# Side-chain swaps in a minibinder against Peptidase E

Target, Peptidase E from Bacteroidota: MKFIHKSIFFLIIPLLAFTAHKYYVSMTKIKYVKEERAVQITMRFYIDDIEKVLNTRFNKDFKLATSEEHTDTDKFLNLYIHQKFAYKINDQTVKYIFLGKEYENDVVFFYLESSDIDSVKSIEVKNQMLMEAFEEQQNFIKIHINDRIKTMILIRENDKDMLKY

Starting minibinder, 67 residues: EAVIPTPEEIRIFLRFLKLVSKRFLNDPDFYDDYIAALSPEQKRAILMQKLERFLPQFLESVRRRRQ

Predicted starting complex, target first:
């Protein structure tokens, strides 16, 4: 009995390591709020994934979500987001503002907004966030426009997609 | 040294607070089991604590941009 229990435990450890495989995923919500004439974007990333990419890309030690967080973190986040995320409304590239970030548990939220959007007939999204660092990165996009909800899943091999309304 | 935010900096901060509030209170796409277990009164109290922490952070970021 005790010898068998030790053998079972030895077999379980490799299975636990296998099931602990890290998933490289993000979630981005894009919502057209007609009464505000705005497209509001909320992104969610794992803190450690974003930190690793920022540290490598900008050769710094950002120390996200700590009391020692780099003082220019928001500046470099804004730069990185604008380098890796773009979208079009009605075939036109849309400017957006980085409003800020919010840490919650092990994730960070980014809040973006575009103004003066009167209608949406089409949307194209390009999202390359974290893909330069993680081959398995999947960027999920939920799009809420004109009472419809659609999902895109963007990966290195297909980092943009489009919807018509 | 005390600094005064510009109207644009204030507008961006107020938009940020609004979107944080909408996510925390009502966004099913990001709804955590922890938030789902809270009463409406608890949600409002926790949200107010979050928003109050953002104010000094905002003022500090404005001060640093002037340096």
């Amino acid at each position: 009995m005790k010898f068998i229990h030790k053998s079972i435990f030895f077999l379980i450890i490799p299975l636990l390591a296998f099931t602990a495989h890290k998933y490289y995923v993000s979630m981005t919500k894009i919502k057209y709020v007609k009464e505000e004439r705005a497209v509001q974007i909320t992104m969610r990333f794992y803190i450690d994934d974003i930190e690793k990419v920022l540290n490598t890309r900008f050769n710094k030690d950002f120390k996200l979500a700590t009391s020692e967080e780099h003082t220019d973190t928001d500046k470099f986040l804004n730069l990185y987001i604008h380098q890796k995320f773009a979208y079009k409304i009605n075939d036109q590239t849309v400017k957006y503002i980085f409003l800020g970030k919010e840490y919650e548990n092990d994730v960070v939220f980014f809040y973006l907004e575009s103004s003066d959007i009167d209608s949406v007939k089409s949307i194209e999204v390009k999202n390359q966030m974290l893909m330069e660092a993680f081959e398995e990165q999947q960027n999920f996009i939920k799009i809420h426009i004109n009472d419809r909800i659609k999902t895109m899943i963007l990966i290195r091999e297909n980092d943009k997609d489009m919807l018509k309304y | 040294e005390a600094v005064i935010p510009t109207p644009e900096e204030i507008r961006i901060f107020l938009r940020f607070l609004k979107l944080v509030s909408k996510r925390f209170l009502n966004d099913p796409d990001f709804y955590d089991d922890y938030i789902a277990a809270l009463s409406p009164e608890q949600k409002r109290a926790i949200l107010m604590q979050k928003l109050e922490r953002f104010l000094p952070q905002f003022l500090e970021s404005v001060r640093r941009r002037r340096q």

The site lay mostly on the target's strands. Binder helix 1 rested against target L99, G100, K101, F109 and Y111, with its basic side chains reaching target E36, E102, E104 and E113. The following loop met the surface around target K29, R44 and K142, while helix 3 also approached target E102 and E104.

All structures and effects on binding were computed rather than measured. Each candidate carried one swap and was compared with the parent sequence, the best design up to that point.

## Helix 3 and the loop

K50N made the modelled interface deteriorate sharply. In the parent sequence, K50 on helix 3 formed salt bridges with target E102 and E104. Asparagine is shorter and uncharged, so it probably could not serve this acidic pair, although the candidate had no reliable pose in which to check.

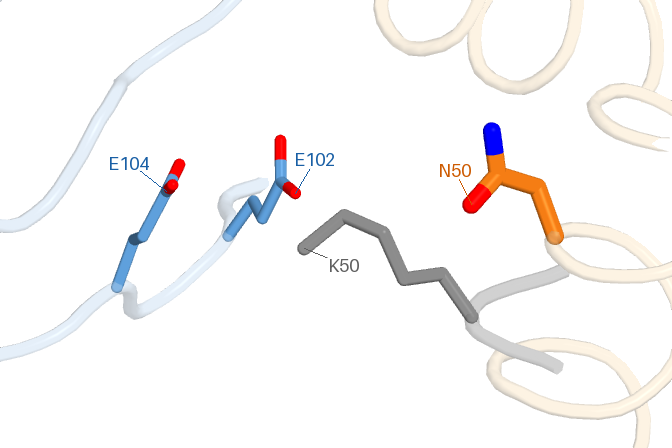
Binder swap K50N, with the old side chain in gray, the new one in orange, and target E102 and E104 in blue. Dashes in these pictures mark polar contacts in a single prediction; the description keeps to bonds found in a majority of the models.

With F30Q, in the loop, the modelled interface also deteriorated greatly. The phenylalanine had nestled against target M27, K29, T42, R44 and F109, whereas glutamine made no lasting contact. The binder shifted: its D27 and D29 lost their salt bridges to target K29, and its R53 found target E102 and the backbone of Y103. This suggested that the ring had anchored the loop.

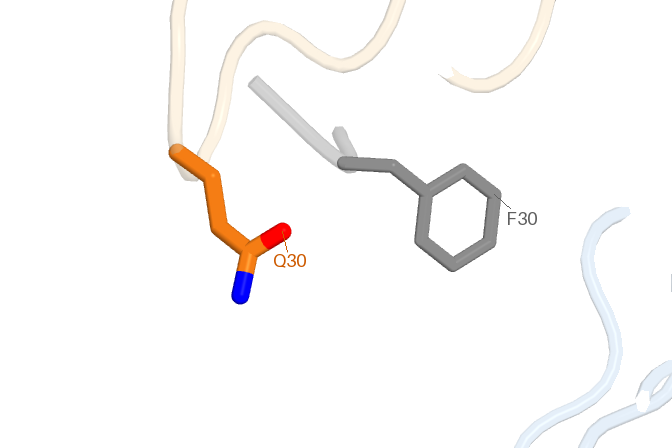
Binder swap F30Q, with the old binder laid onto the new pose and no target residue near enough to draw.

A large deterioration followed F30A at the same position. Alanine left only a methyl group where the ring had spanned the surface from target M27 to F109, and the binder could not be placed with confidence. Loss of nonpolar packing was the likely cause.

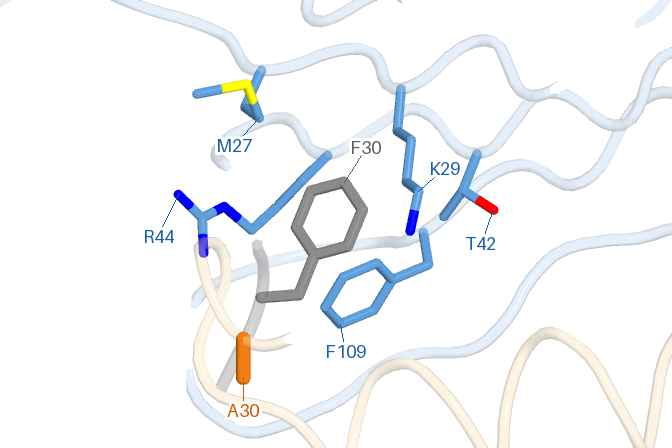
F30A laid onto the parent's pose, with target M27, K29, T42, R44 and F109.

D32T improved the modelled interface, and this candidate became the parent sequence. The loop aspartate had sat close to another negative charge, target E104, while the neutral threonine only grazed target R44. Relief of repulsion may have contributed, perhaps along with an effect of threonine's branched side chain on the loop's shape.

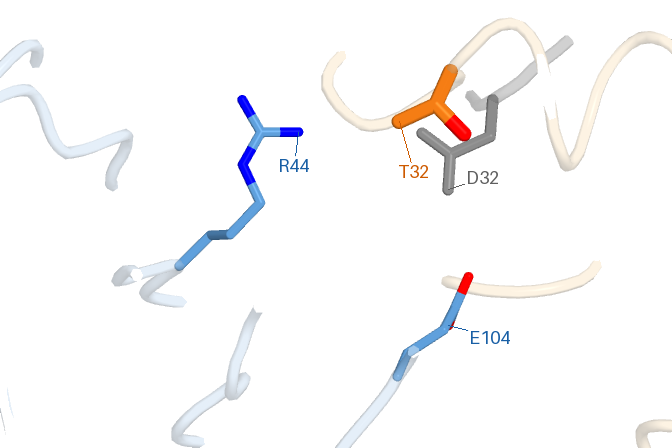
Binder swap D32T beside target R44 and E104.

## Contacts around target F109 and Y111

Swapping R23S on helix 1 caused a steep deterioration of the modelled interface. Arginine had formed salt bridges with target E102 and E104, lain against F109 and Y111, and hydrogen-bonded to Y111. Serine, apparently too short for these roles, merely brushed target T42 and Y111. Binder Y31 gained packing against target E104 and F109, but binder D29 lost interactions with target K29, K142 and H144.

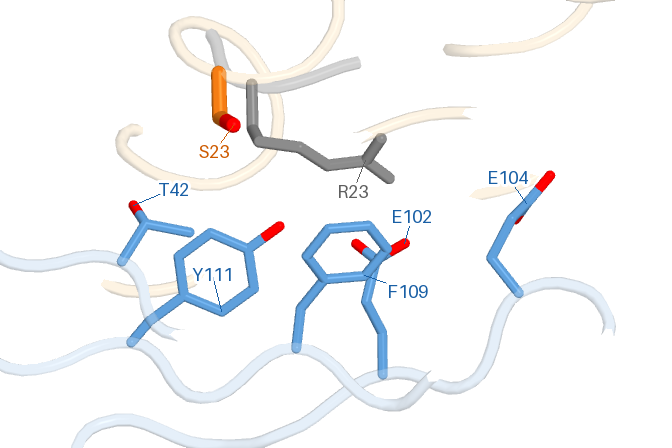
Binder swap R23S among target T42, E102, E104, F109 and Y111.

The modelled interface deteriorated severely with F30L, and no dependable pose emerged. Leucine kept this loop position hydrophobic but lacked the broad, flat ring that had met target M27, R44, F109 and their neighbours. Hydrophobicity alone therefore seemed insufficient.

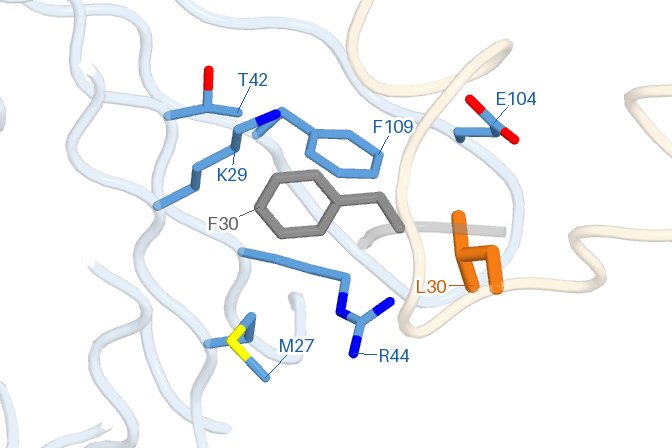
F30L laid onto the parent's pose, with target M27, K29, T42, R44, E104 and F109.

F16N likewise produced a large deterioration. On helix 1, F16 had covered target L99, G100, K101 and Y111, where the glycine's lack of a side chain presumably left room for a ring. A small polar amide was probably a poor match for that surface, and the binder's placement became uncertain.

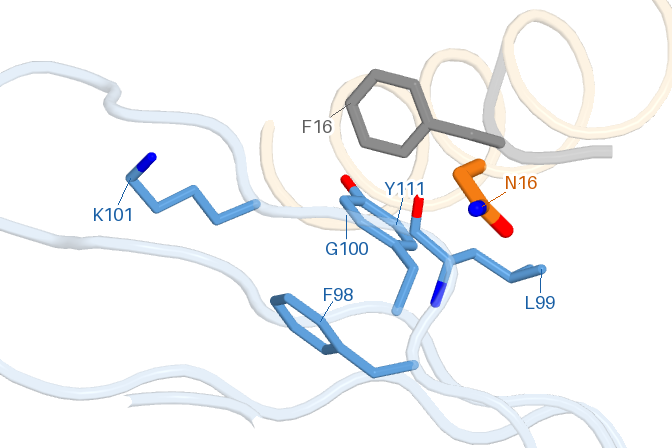
F16N laid onto the parent's pose, with target F98, L99, G100, K101 and Y111.

With F16I the modelled interface deteriorated, though less than with asparagine. Isoleucine still touched target L99, G100 and Y111 but no longer reached K101. Binder R15 lost its packing against target L99, and binder K22 and R23 lost their hydrogen bonds to target Q40 and Y111, respectively. New contacts from binder Y34 to target N105, and from binder K50 to target Y103 and E104, did not compensate. A smaller nonpolar group appeared to replace the ring only in part.

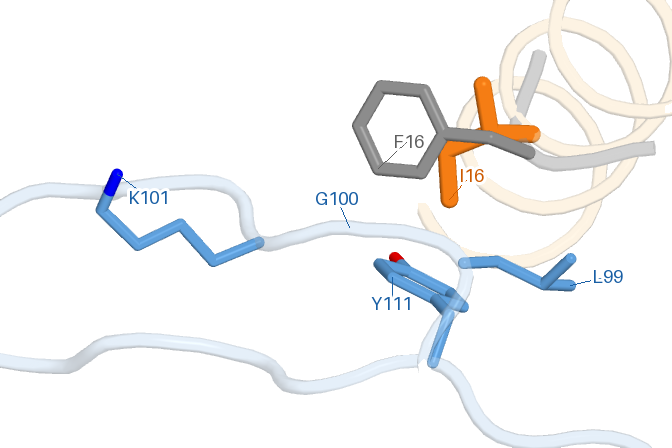
Binder swap F16I against target L99, G100, K101 and Y111.

## Around target E102 and E104

F54Y, on helix 3, led to a sharp deterioration of the modelled interface. F54 had leaned against target E102, and the tyrosine candidate yielded no trustworthy pose. The added hydroxyl may have been hard to accommodate in a position suited to a nonpolar ring, but the contacts did not establish this.

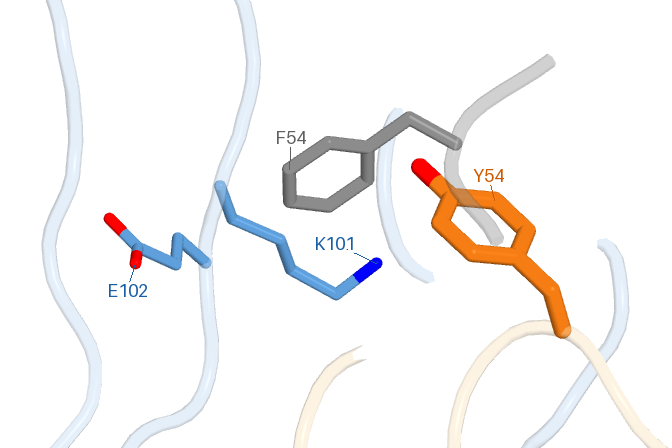
F54Y laid onto the parent's pose, with target K101 and E102.

For F24H, the modelled interface deteriorated greatly. This helix 1 phenylalanine had only skimmed target E104, yet with histidine the binder had no well-defined placement. So faint a contact did not explain the result; one possibility was that a polar ring disturbed the binder's own packing.

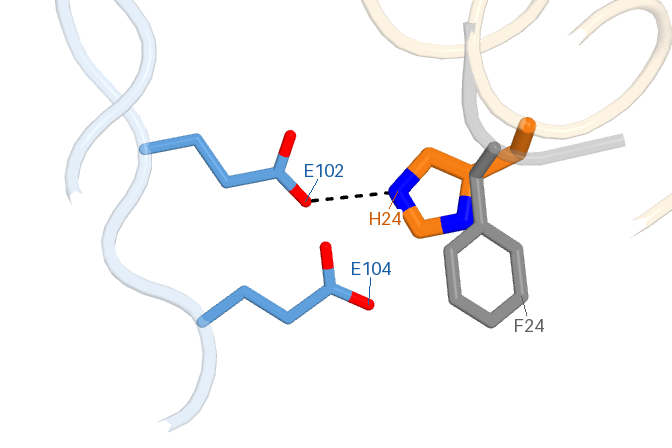
Binder swap F24H near target E102 and E104.

R23G brought a severe deterioration and left the pose unresolved. Glycine removed the entire side chain that had linked target E102 and E104 with the aromatic F109 and Y111. Its backbone flexibility may also have loosened helix 1.

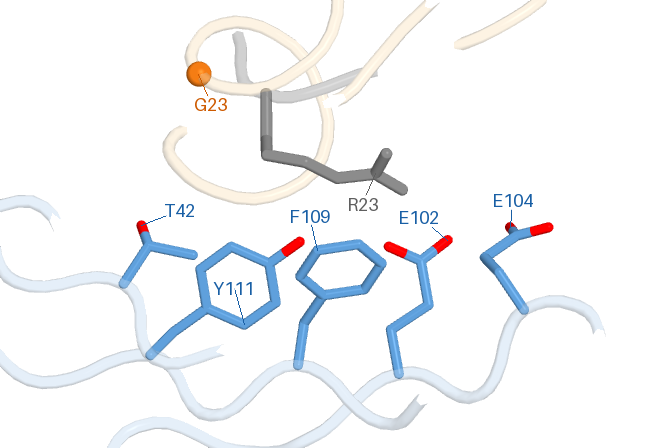
Binder swap R23G with target T42, E102, E104, F109 and Y111.

The modelled interface deteriorated steeply after T32A. Threonine's light touch on target R44 gave way to no persistent contact, while binder I12 gained packing against target I97. These small changes did not account for the outcome. Because alanine is also neutral, removing the original aspartate's charge was unlikely to be the whole benefit of threonine.

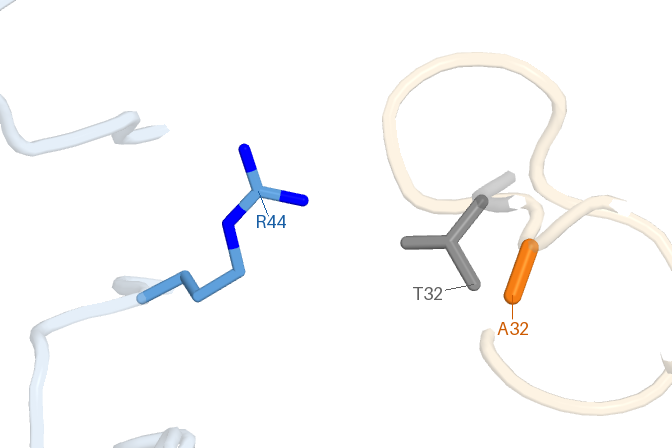
Binder swap T32A beside target R44.

F24V left the modelled interface essentially unchanged, and the parent sequence was retained. Valine gave up the marginal contact with target E104 at no evident cost. Taken with the histidine result, this suggested that nonpolar character mattered more at binder position 24 than a ring did.

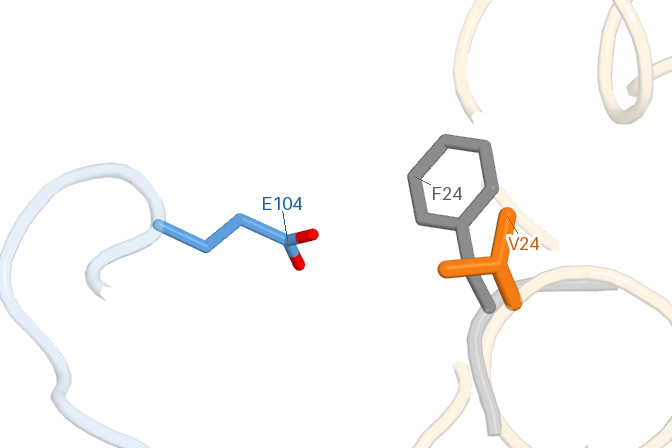
Binder swap F24V near target E104.

With F54H, the deterioration was again large. Histidine rested against target E102 just as phenylalanine had, so the contacts offered no explanation. Both replacements tried here were more polar than phenylalanine, which pointed tentatively to a preference for a wholly nonpolar ring, even beside a glutamate.

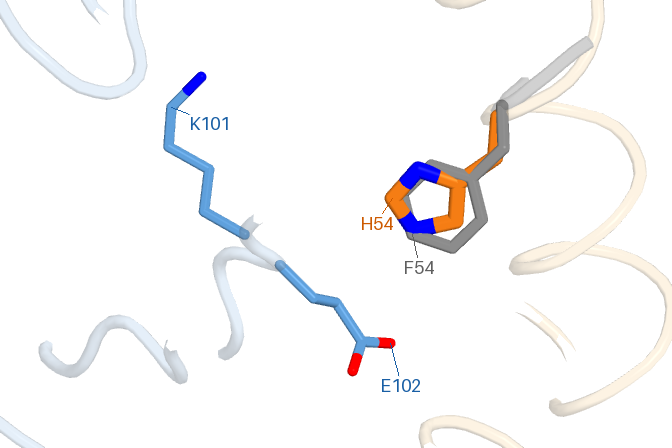
Binder swap F54H against target K101 and E102.

R23N made the modelled interface deteriorate, but less severely than serine or glycine had. Asparagine kept the packing and hydrogen bond with target Y111, which may have limited the damage, while losing F109 and the salt bridges to E102 and E104. Binder Y31 settled against target E104 and F109, and binder D29 lost its bonds to target K29 and H144.

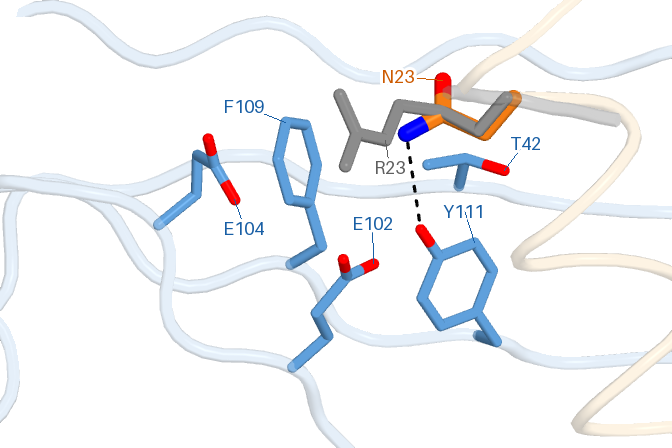
Binder swap R23N among target T42, E102, E104, F109 and Y111.

## The surface around target K29, E36 and Q40

F30N resulted in a major deterioration of the modelled interface, with no convincing pose. The short amide presumably could not reproduce the ring's packing against target M27, K29, T42, R44 and F109. Polar, small and aliphatic replacements had thus all fared poorly at this loop position.

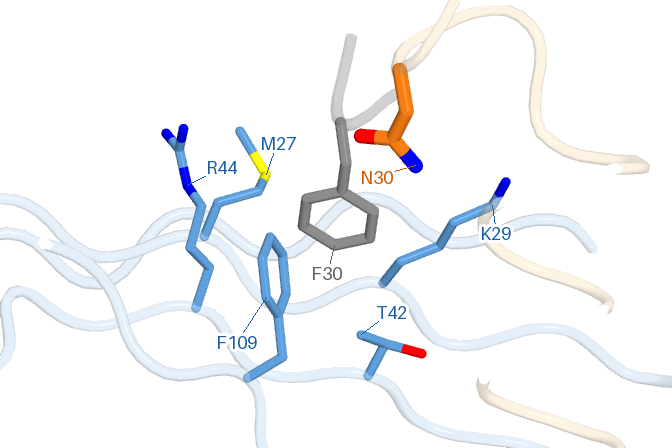
Binder swap F30N with target M27, K29, T42, R44 and F109.

The modelled interface improved with K22R on helix 1, and the swap was kept. In the parent sequence, lysine hydrogen-bonded to target Q40 but lacked the salt bridge to target E36 seen in the starting design. Arginine made both, probably because its longer side chain and broad guanidinium group could serve the two partners at once. The gain came even though binder D29 lost its salt bridge to target K29 and its hydrogen bond to target H144.

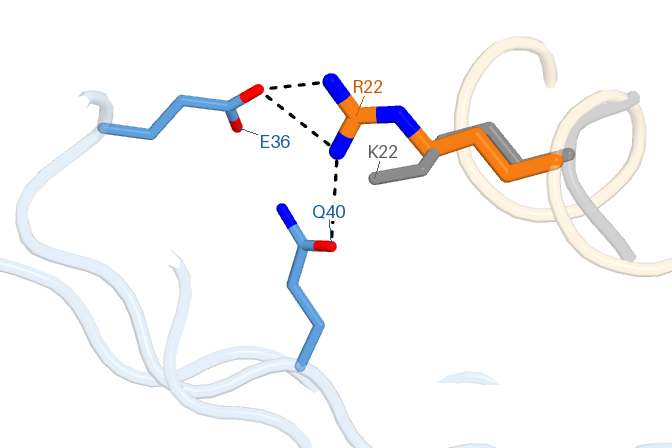
Binder swap K22R beside target E36 and Q40.

## The interface as a whole

The best design was D32T+K22R, whose modelled interface was greatly improved over the start and was predicted with confidence.

Final sequence: EAVIPTPEEIRIFLRFLKLVSRRFLNDPDFYTDYIAALSPEQKRAILMQKLERFLPQFLESVRRRRQ

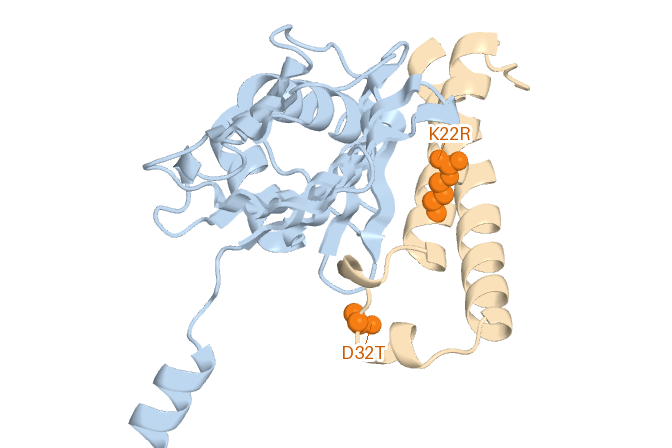
The final complex, with the target in pale blue, the binder in pale orange, and the side chains changed by D32T+K22R as orange spheres.

The predictions favored a binder that laid phenylalanine rings on the target's strands: F16 over target L99, G100, K101 and Y111, F30 against target M27, K29, T42, R44 and F109, and F54 beside target E102. Around these, they favored long basic side chains facing the target's glutamates. Binder R23 and K50 engaged target E102 and E104, with R23 also contacting target F109 and Y111, while binder R22 joined target E36 and Q40. Binder I12, R15, K18, L19, V20, D27, D29 and R64 also made contacts, but their preferences went untested.

At the margins of the interface, threonine was preferred to aspartate or alanine at binder position 32, and position 24 accepted phenylalanine or valine but not histidine. For predicted binding, the changes to avoid were smaller or more polar replacements for the interface phenylalanines, short neutral residues at binder positions 23 and 50, and, more tentatively, a negative charge next to target E104.